# Editing a nanobody against alkyl hydroperoxide reductase subunit C

The target was alkyl hydroperoxide reductase subunit C.

Target sequence: MRSVFIIDPNKKVRLTITYPASTGRNFAEVLRVLDSLQLTDEHKLATPVNWQDGDDCIIVPAVSNEEAKTLFPEGWDEQKPYLRLVKQPKRS

Starting nanobody, numbered sequentially along the chain: EVQLVESGGGLVQAGESLRLSCAASGSSISDYLVGWYRQPPGKQREGVAAIFPRGGTRYAESVKGRFAISKANAKNTVYLQMNSLRPEDTAVYYCKVVDYYIGYWGQGTQVTVSS

Co-folded model of the target and the binder:
Amino acid sequence: MRSVFIIDPNKKVRLTITYPASTGRNFAEVLRVLDSLQLTDEHKLATPVNWQDGDDCIIVPAVSNEEAKTLFPEGWDEQKPYLRLVKQPKRS
Amino acid sequence: EVQLVESGGGLVQAGESLRLSCAASGSSISDYLVGWYRQPPGKQREGVAAIFPRGGTRYAESVKGRFAISKANAKNTVYLQMNSLRPEDTAVYYCKVVDYYIGYWGQGTQVTVSS
């Protein structure tokens, strides 16, 4: 078994991926997770399943629609009450 | 669990300023989205200002240029500087800390602006 760890600057483990010894690691996936973590740490959004950098993001459940009006004044696409999509914000 | 205590509310005349504080305990606020919300008499709670973990800010149009949100991570506290207050700013003001599933609310502080 081999494991990949992503550890943030505050020494917190943010991701662990464990591979069988016969399976090579996928560094593209590690970089994809880094992109997601940097985005979501900065904007307090979430990334949906199969997200790639540049795709829409999810407004987290703890943010109500009333609160989201101030946070996301350009609006969002509400596909379900629990699935509200916004365009990925610009990286800083 | 995060506990939040708002302070700094009161009765003021139009045109005056107040500074609200939201002191957090139980967890550091440095990585949270923190917002100020208000509930005017007989109206729904509405967003006022928010500060993202990296310092980006958002403001309701009705307060832009008059209100400023800031935070002091070392003091685990978020502030709302309210300048040029108007009677329509009268409300109970609440701070909220947001994690993914859980929002933590303070109990609120009353701000009353007389003409």

All structures and outcomes here came from computer predictions, and none was measured.

## L33M, Y100F and G103Y

With L33M in CDR1 and Y100F and G103Y in CDR3, the modelled interface deteriorated. L33 had packed against target K44 and L71, while G103 grazed target A62. Y100 had rested on target A46, V60 and P61, forming a backbone hydrogen bond with A62. The variant had no reliable pose, and no single edit could be blamed. The starting sequence remained the working design.

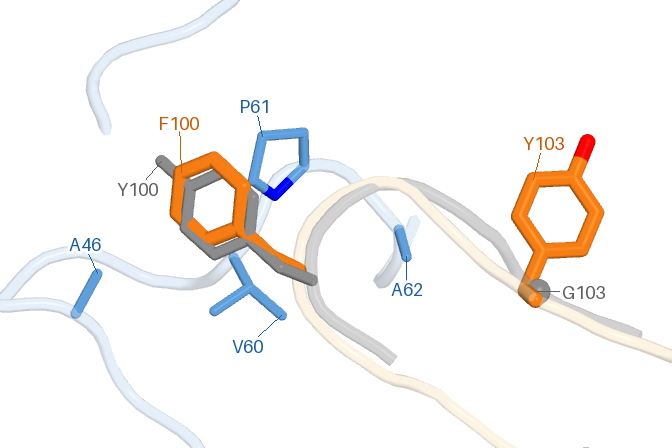
Y100F and G103Y near target A46, V60, P61 and A62, with old side chains gray, new ones orange and target residues blue. Throughout, dashed lines are the polar contacts of just the one model drawn; the description keeps to bonds found in a majority of the models.

## L33Y, R54D and Y101R

Combining L33Y, R54D and Y101R made the modelled interface much worse. In CDR2, R54 had leaned on target E42, while Y101 in CDR3 had covered target P61. The new binding position was uncertain. Aspartate beside a glutamate could cause repulsion, but the bulkier residue 33 or the newly charged residue 101 could also have been responsible.

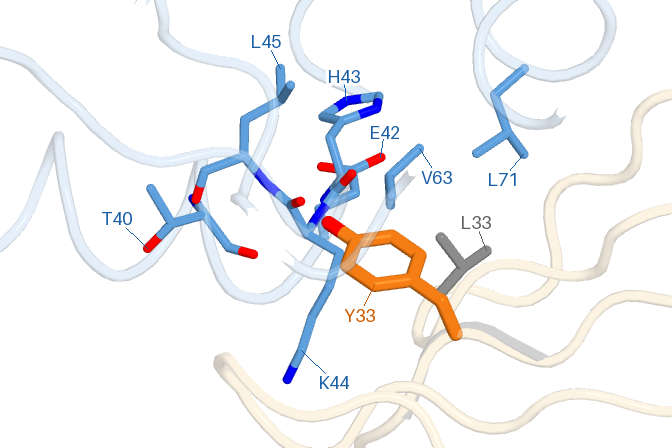
L33Y, overlaid on the earlier pose, near target residues including K44 and L71.

## R58S

The CDR2 edit R58S set the modelled interface back. Arginine had lain along target T70 and L71 and hydrogen-bonded to the L71 backbone. Serine is probably too short to do either, and the variant could not be placed with confidence.

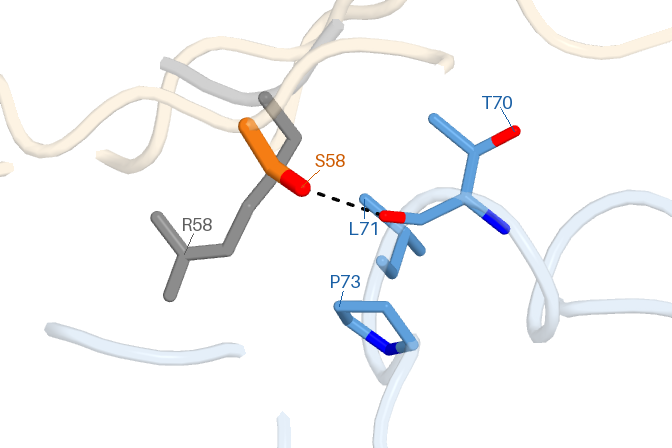
R58S beside target T70, L71 and P73.

## Y32M

With Y32M in CDR1, the modelled interface improved, and this became the working design. Tyrosine and methionine both only brushed target K44, so the local contacts did not explain the gain. Elsewhere, nanobody F52 began packing on target E42, and R54 gained a backbone hydrogen bond to the same residue. Y100 left target V60 and hydrogen-bonded to target R14. The flexible methionine may have let the loops settle differently.

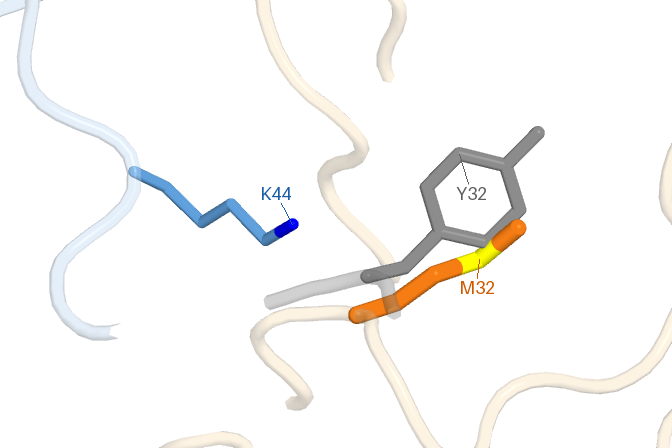
Y32M beside target K44.

## L33F

L33F caused a sharp deterioration in the modelled interface. Leucine had fitted against the hydrocarbon stem of target K44 and against L71, whereas phenylalanine yielded no dependable pose. Both are hydrophobic, which suggested that size or shape mattered here.

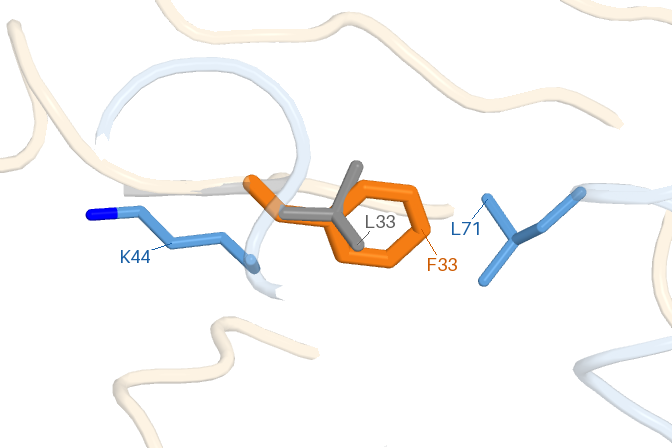
L33F, superimposed on the earlier pose, with target K44 and L71.

## R58D

The modelled interface deteriorated greatly with R58D, and the pose became unreliable. Like serine, aspartate lacks the reach that arginine used to contact target T70 and L71. It also cannot normally donate a hydrogen bond to a backbone carbonyl, and its negative charge may have suited this glutamate-bearing helix poorly.

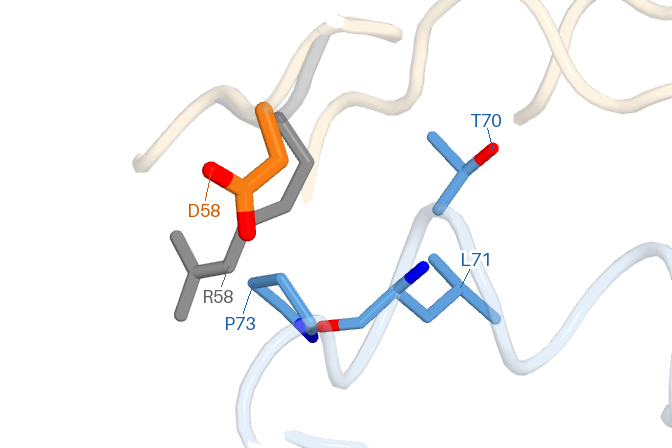
R58D, overlaid on the earlier pose, near target T70, L71 and P73.

## G103V

G103V in CDR3 left the modelled interface far worse. Glycine had made only glancing contact with target A62, yet the valine variant had no convincing placement. The loop may have needed either the space or the backbone freedom that glycine provides.

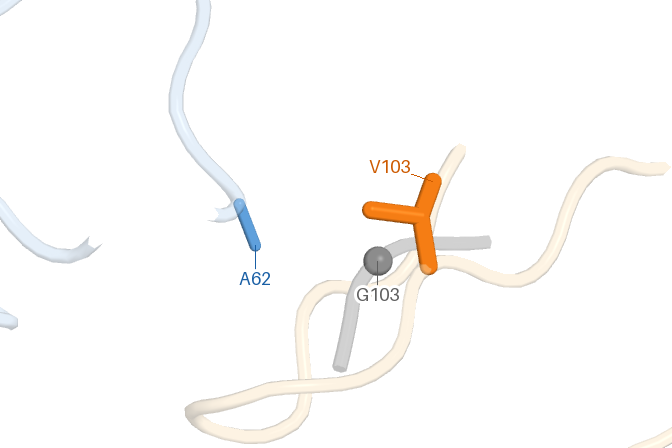
G103V next to target A62.

## D99P

After D99P in CDR3, the modelled interface deteriorated badly. Aspartate had formed a salt bridge with target K44 in the working design. Proline removes that charge and restricts the backbone, and either change could explain why no clear pose emerged.

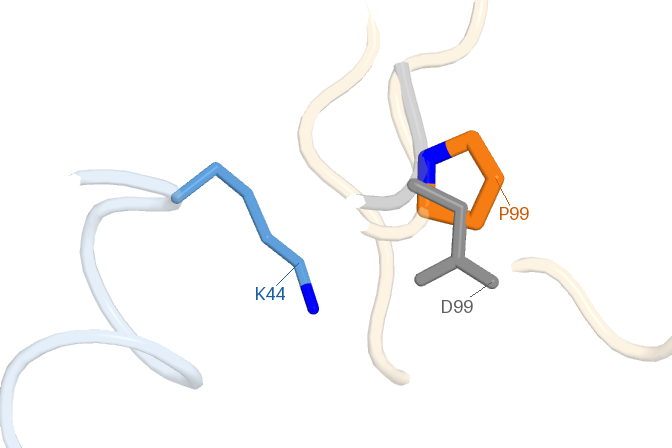
D99P beside target K44.

## L33Q

L33Q brought a large decline in the modelled interface, leaving its geometry uncertain. Glutamine is close to leucine in size but ends in a polar amide, probably a poor partner for target L71 and the stem of K44. Together with L33F, this suggested that the site needed both a nonpolar surface and a suitable shape.

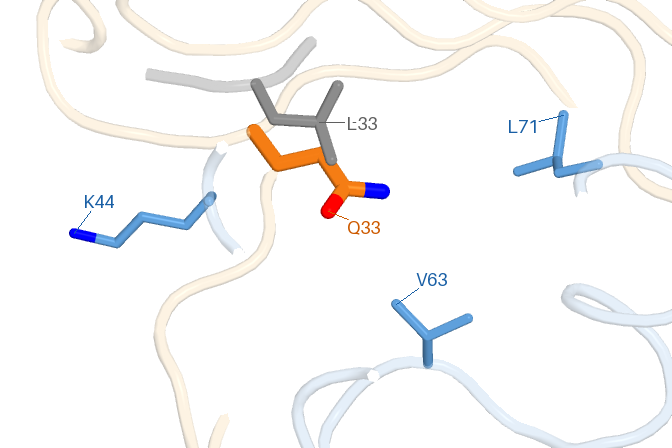
L33Q among target K44, V63 and L71.

## P53H

The modelled interface fared much worse with P53H in CDR2. Proline had packed against target E42, but the histidine variant could not be positioned reliably. The larger ring may have crowded the contact, or the loop may have depended on proline's rigidity.

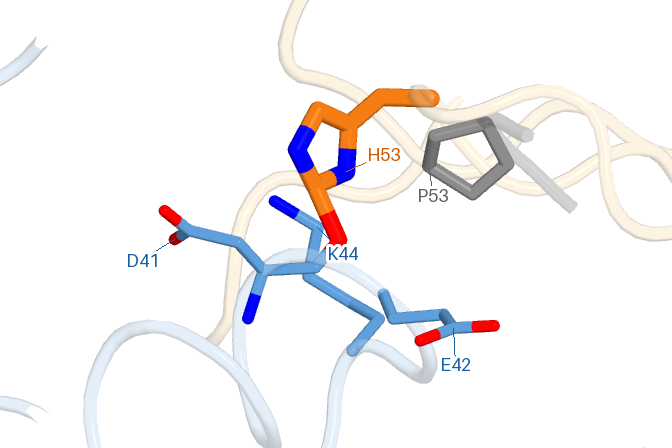
P53H near target D41, E42 and K44.

## L33V, Y59S and K96Y

Together, L33V, Y59S and K96Y severely degraded the modelled interface. Y59 in CDR2 had only skimmed target T70. K96 in CDR3 had done much more, forming a salt bridge and packing with target E67 while hydrogen-bonding to the backbone of target A62. Losing that charge was a plausible cause, as was shortening L33, but the edits were not separated and no trustworthy pose resulted.

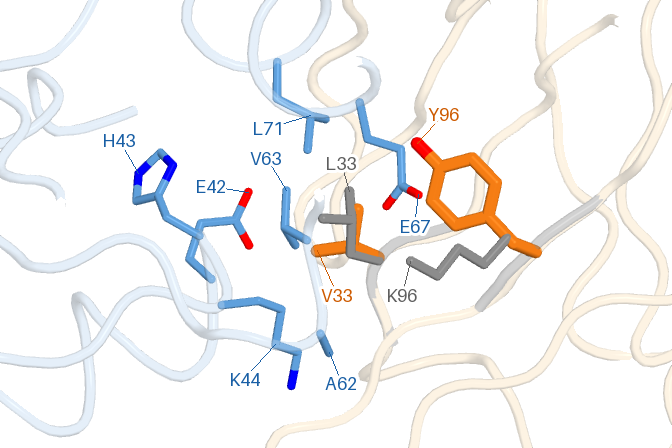
K96Y and L33V, laid over the earlier pose, near target residues including K44, A62, E67 and L71.

## Y100H

Y100H improved the modelled interface and was carried forward. By this stage, tyrosine had been packing against target D41 and hydrogen-bonding to both D41 and R14. Histidine kept the D41 packing without those bonds, so the contacts alone did not account for the gain. A smaller polar ring may simply have fitted better beside the aspartate.

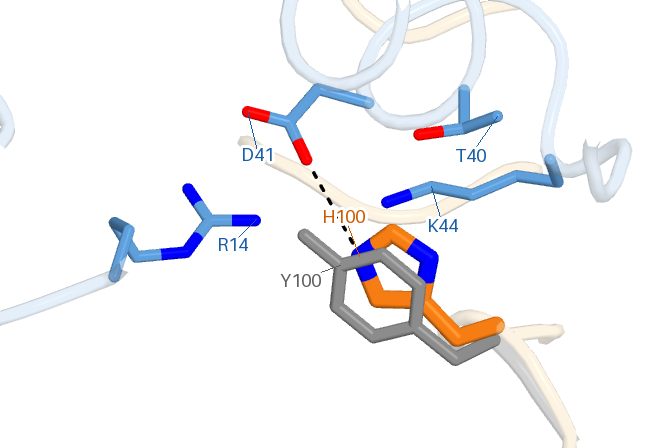
Y100H with target R14, T40, D41 and K44.

## L33M, P53V and R54Q

The combination of L33M, P53V and R54Q produced a much poorer modelled interface. P53 and R54 had both packed on target E42, with R54 adding a backbone hydrogen bond. Reshaping this loop while altering L33 could have disturbed the neighboring E42 and K44 contacts at once, though the pose was too uncertain to tell.

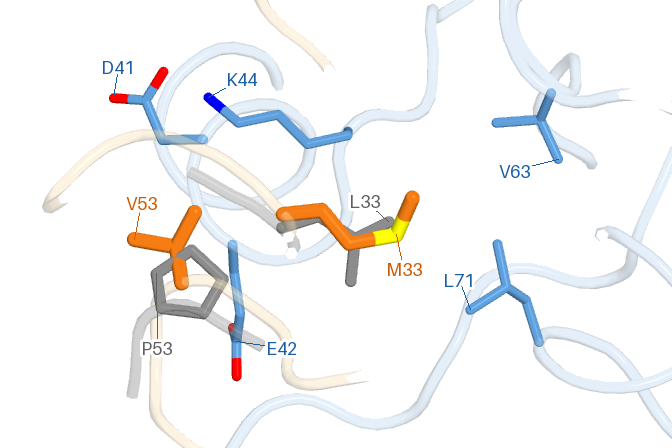
L33M and P53V near target D41, E42, K44, V63 and L71.

## D31Y, L33M and I102S

With D31Y, L33M and I102S, the modelled interface deteriorated steeply and no credible pose remained. D31 in CDR1 had hydrogen-bonded to target N10 and made a backbone hydrogen bond with target K44, while I102 in CDR3 had just grazed target A62. All three designs containing L33M had lost ground, but always alongside other edits, so methionine's own effect was unresolved.

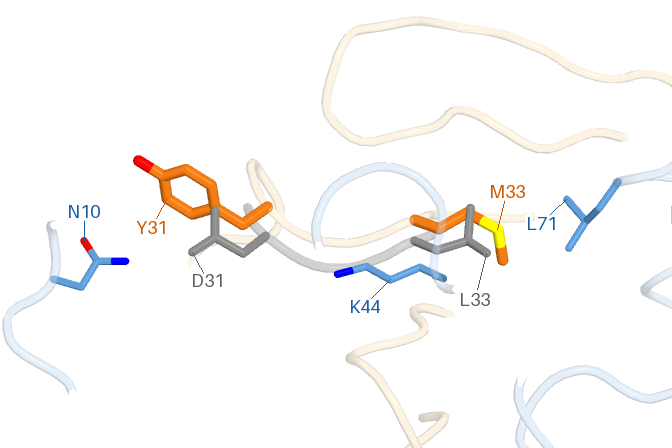
D31Y and L33M beside target N10, K44 and L71.

## G56S, Y101F and I102T

G56S, Y101F and I102T gave a better modelled interface, and all three entered the working design. Y101 had packed on target V60 and P61, whereas F101 rested on A46 and V60. S56 in CDR2 made a faint new contact with target E42, and T102, like isoleucine, only brushed target A62. Nanobody F52 also firmed up its packing on target L71. Dropping the tyrosine hydroxyl may have suited the nonpolar A46 and V60 patch, but no edit could be credited alone.

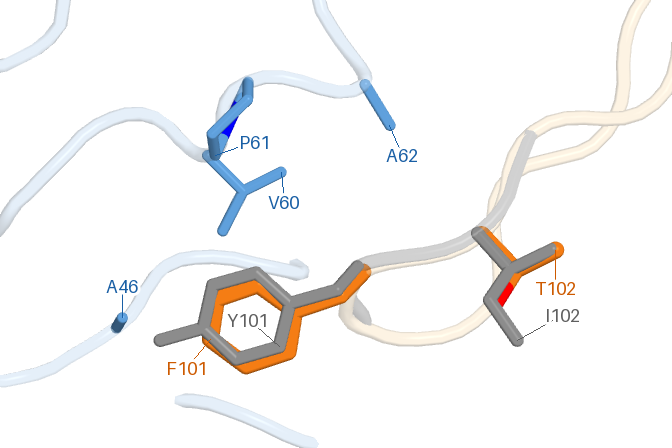
Y101F and I102T near target A46, V60, P61 and A62.

## D99S, F101A and T102S

The modelled interface deteriorated substantially with D99S, F101A and T102S. S99 lost the salt bridge to target K44, and A101 gave up the packing on target A46 and V60. Both A101 and S102 made only marginal contact with target A62. Nanobody H100 also lost a hydrogen bond to target D41 that it had in the working design. New packing between nanobody V98 and target K44 apparently could not compensate. The missing charge and ring were likely causes, although their shares were unknown.

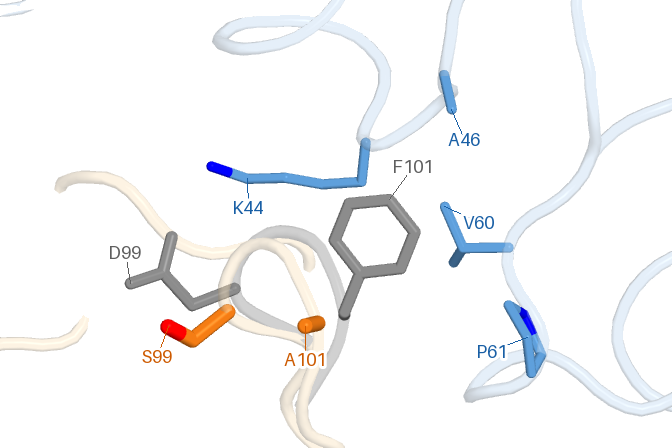
F101A and D99S near target K44, A46, V60 and P61.

## The resulting design

The best design carried Y32M, G56S, Y100H, Y101F and I102T. Its modelled interface was far better than the starting one, although the prediction was only moderately confident.

Final sequence: EVQLVESGGGLVQAGESLRLSCAASGSSISDMLVGWYRQPPGKQREGVAAIFPRGSTRYAESVKGRFAISKANAKNTVYLQMNSLRPEDTAVYYCKVVDHFTGYWGQGTQVTVSS

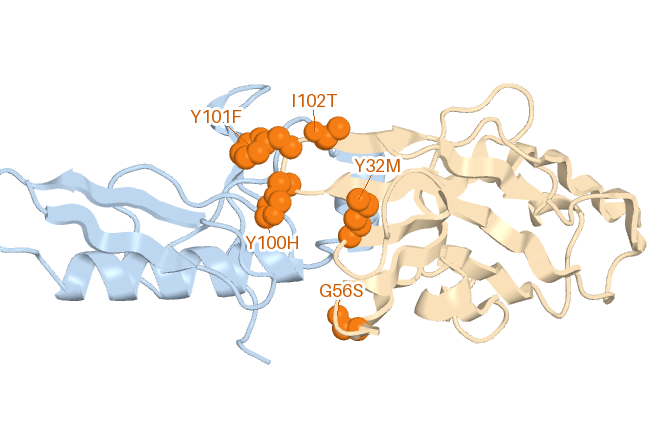
The whole final complex, with the target pale blue, the nanobody pale orange and side chains that differ from the start as orange spheres.

## What this target wants from a binder

The predictions favored a compact hydrophobic leucine at nanobody position 33, against target K44 and L71, and a long hydrogen-bond donor, R58, reaching target T70 and L71. They also favored complementary charges, with D99 facing target K44 and K96 facing target E67, although K96 was never edited alone.

In CDR3, the best model placed a small polar ring, H100, on target D41 and a nonpolar ring, F101, on target A46 and V60. In CDR2, F52, P53 and R54 gathered around target E42. CDR1 added a backbone hydrogen bond from D31 to target K44, and preferred methionine to tyrosine at 32. Nanobody V98 on target V63 and framework residues Y37 and W105 on target E67 completed the interface, but went untested.

The predictions argued against an aromatic or polar residue at 33, a short or acidic one at 58, histidine at 53, proline at 99 and valine at 103. They also disfavored stripping the charge at 99 and the ring at 101 together.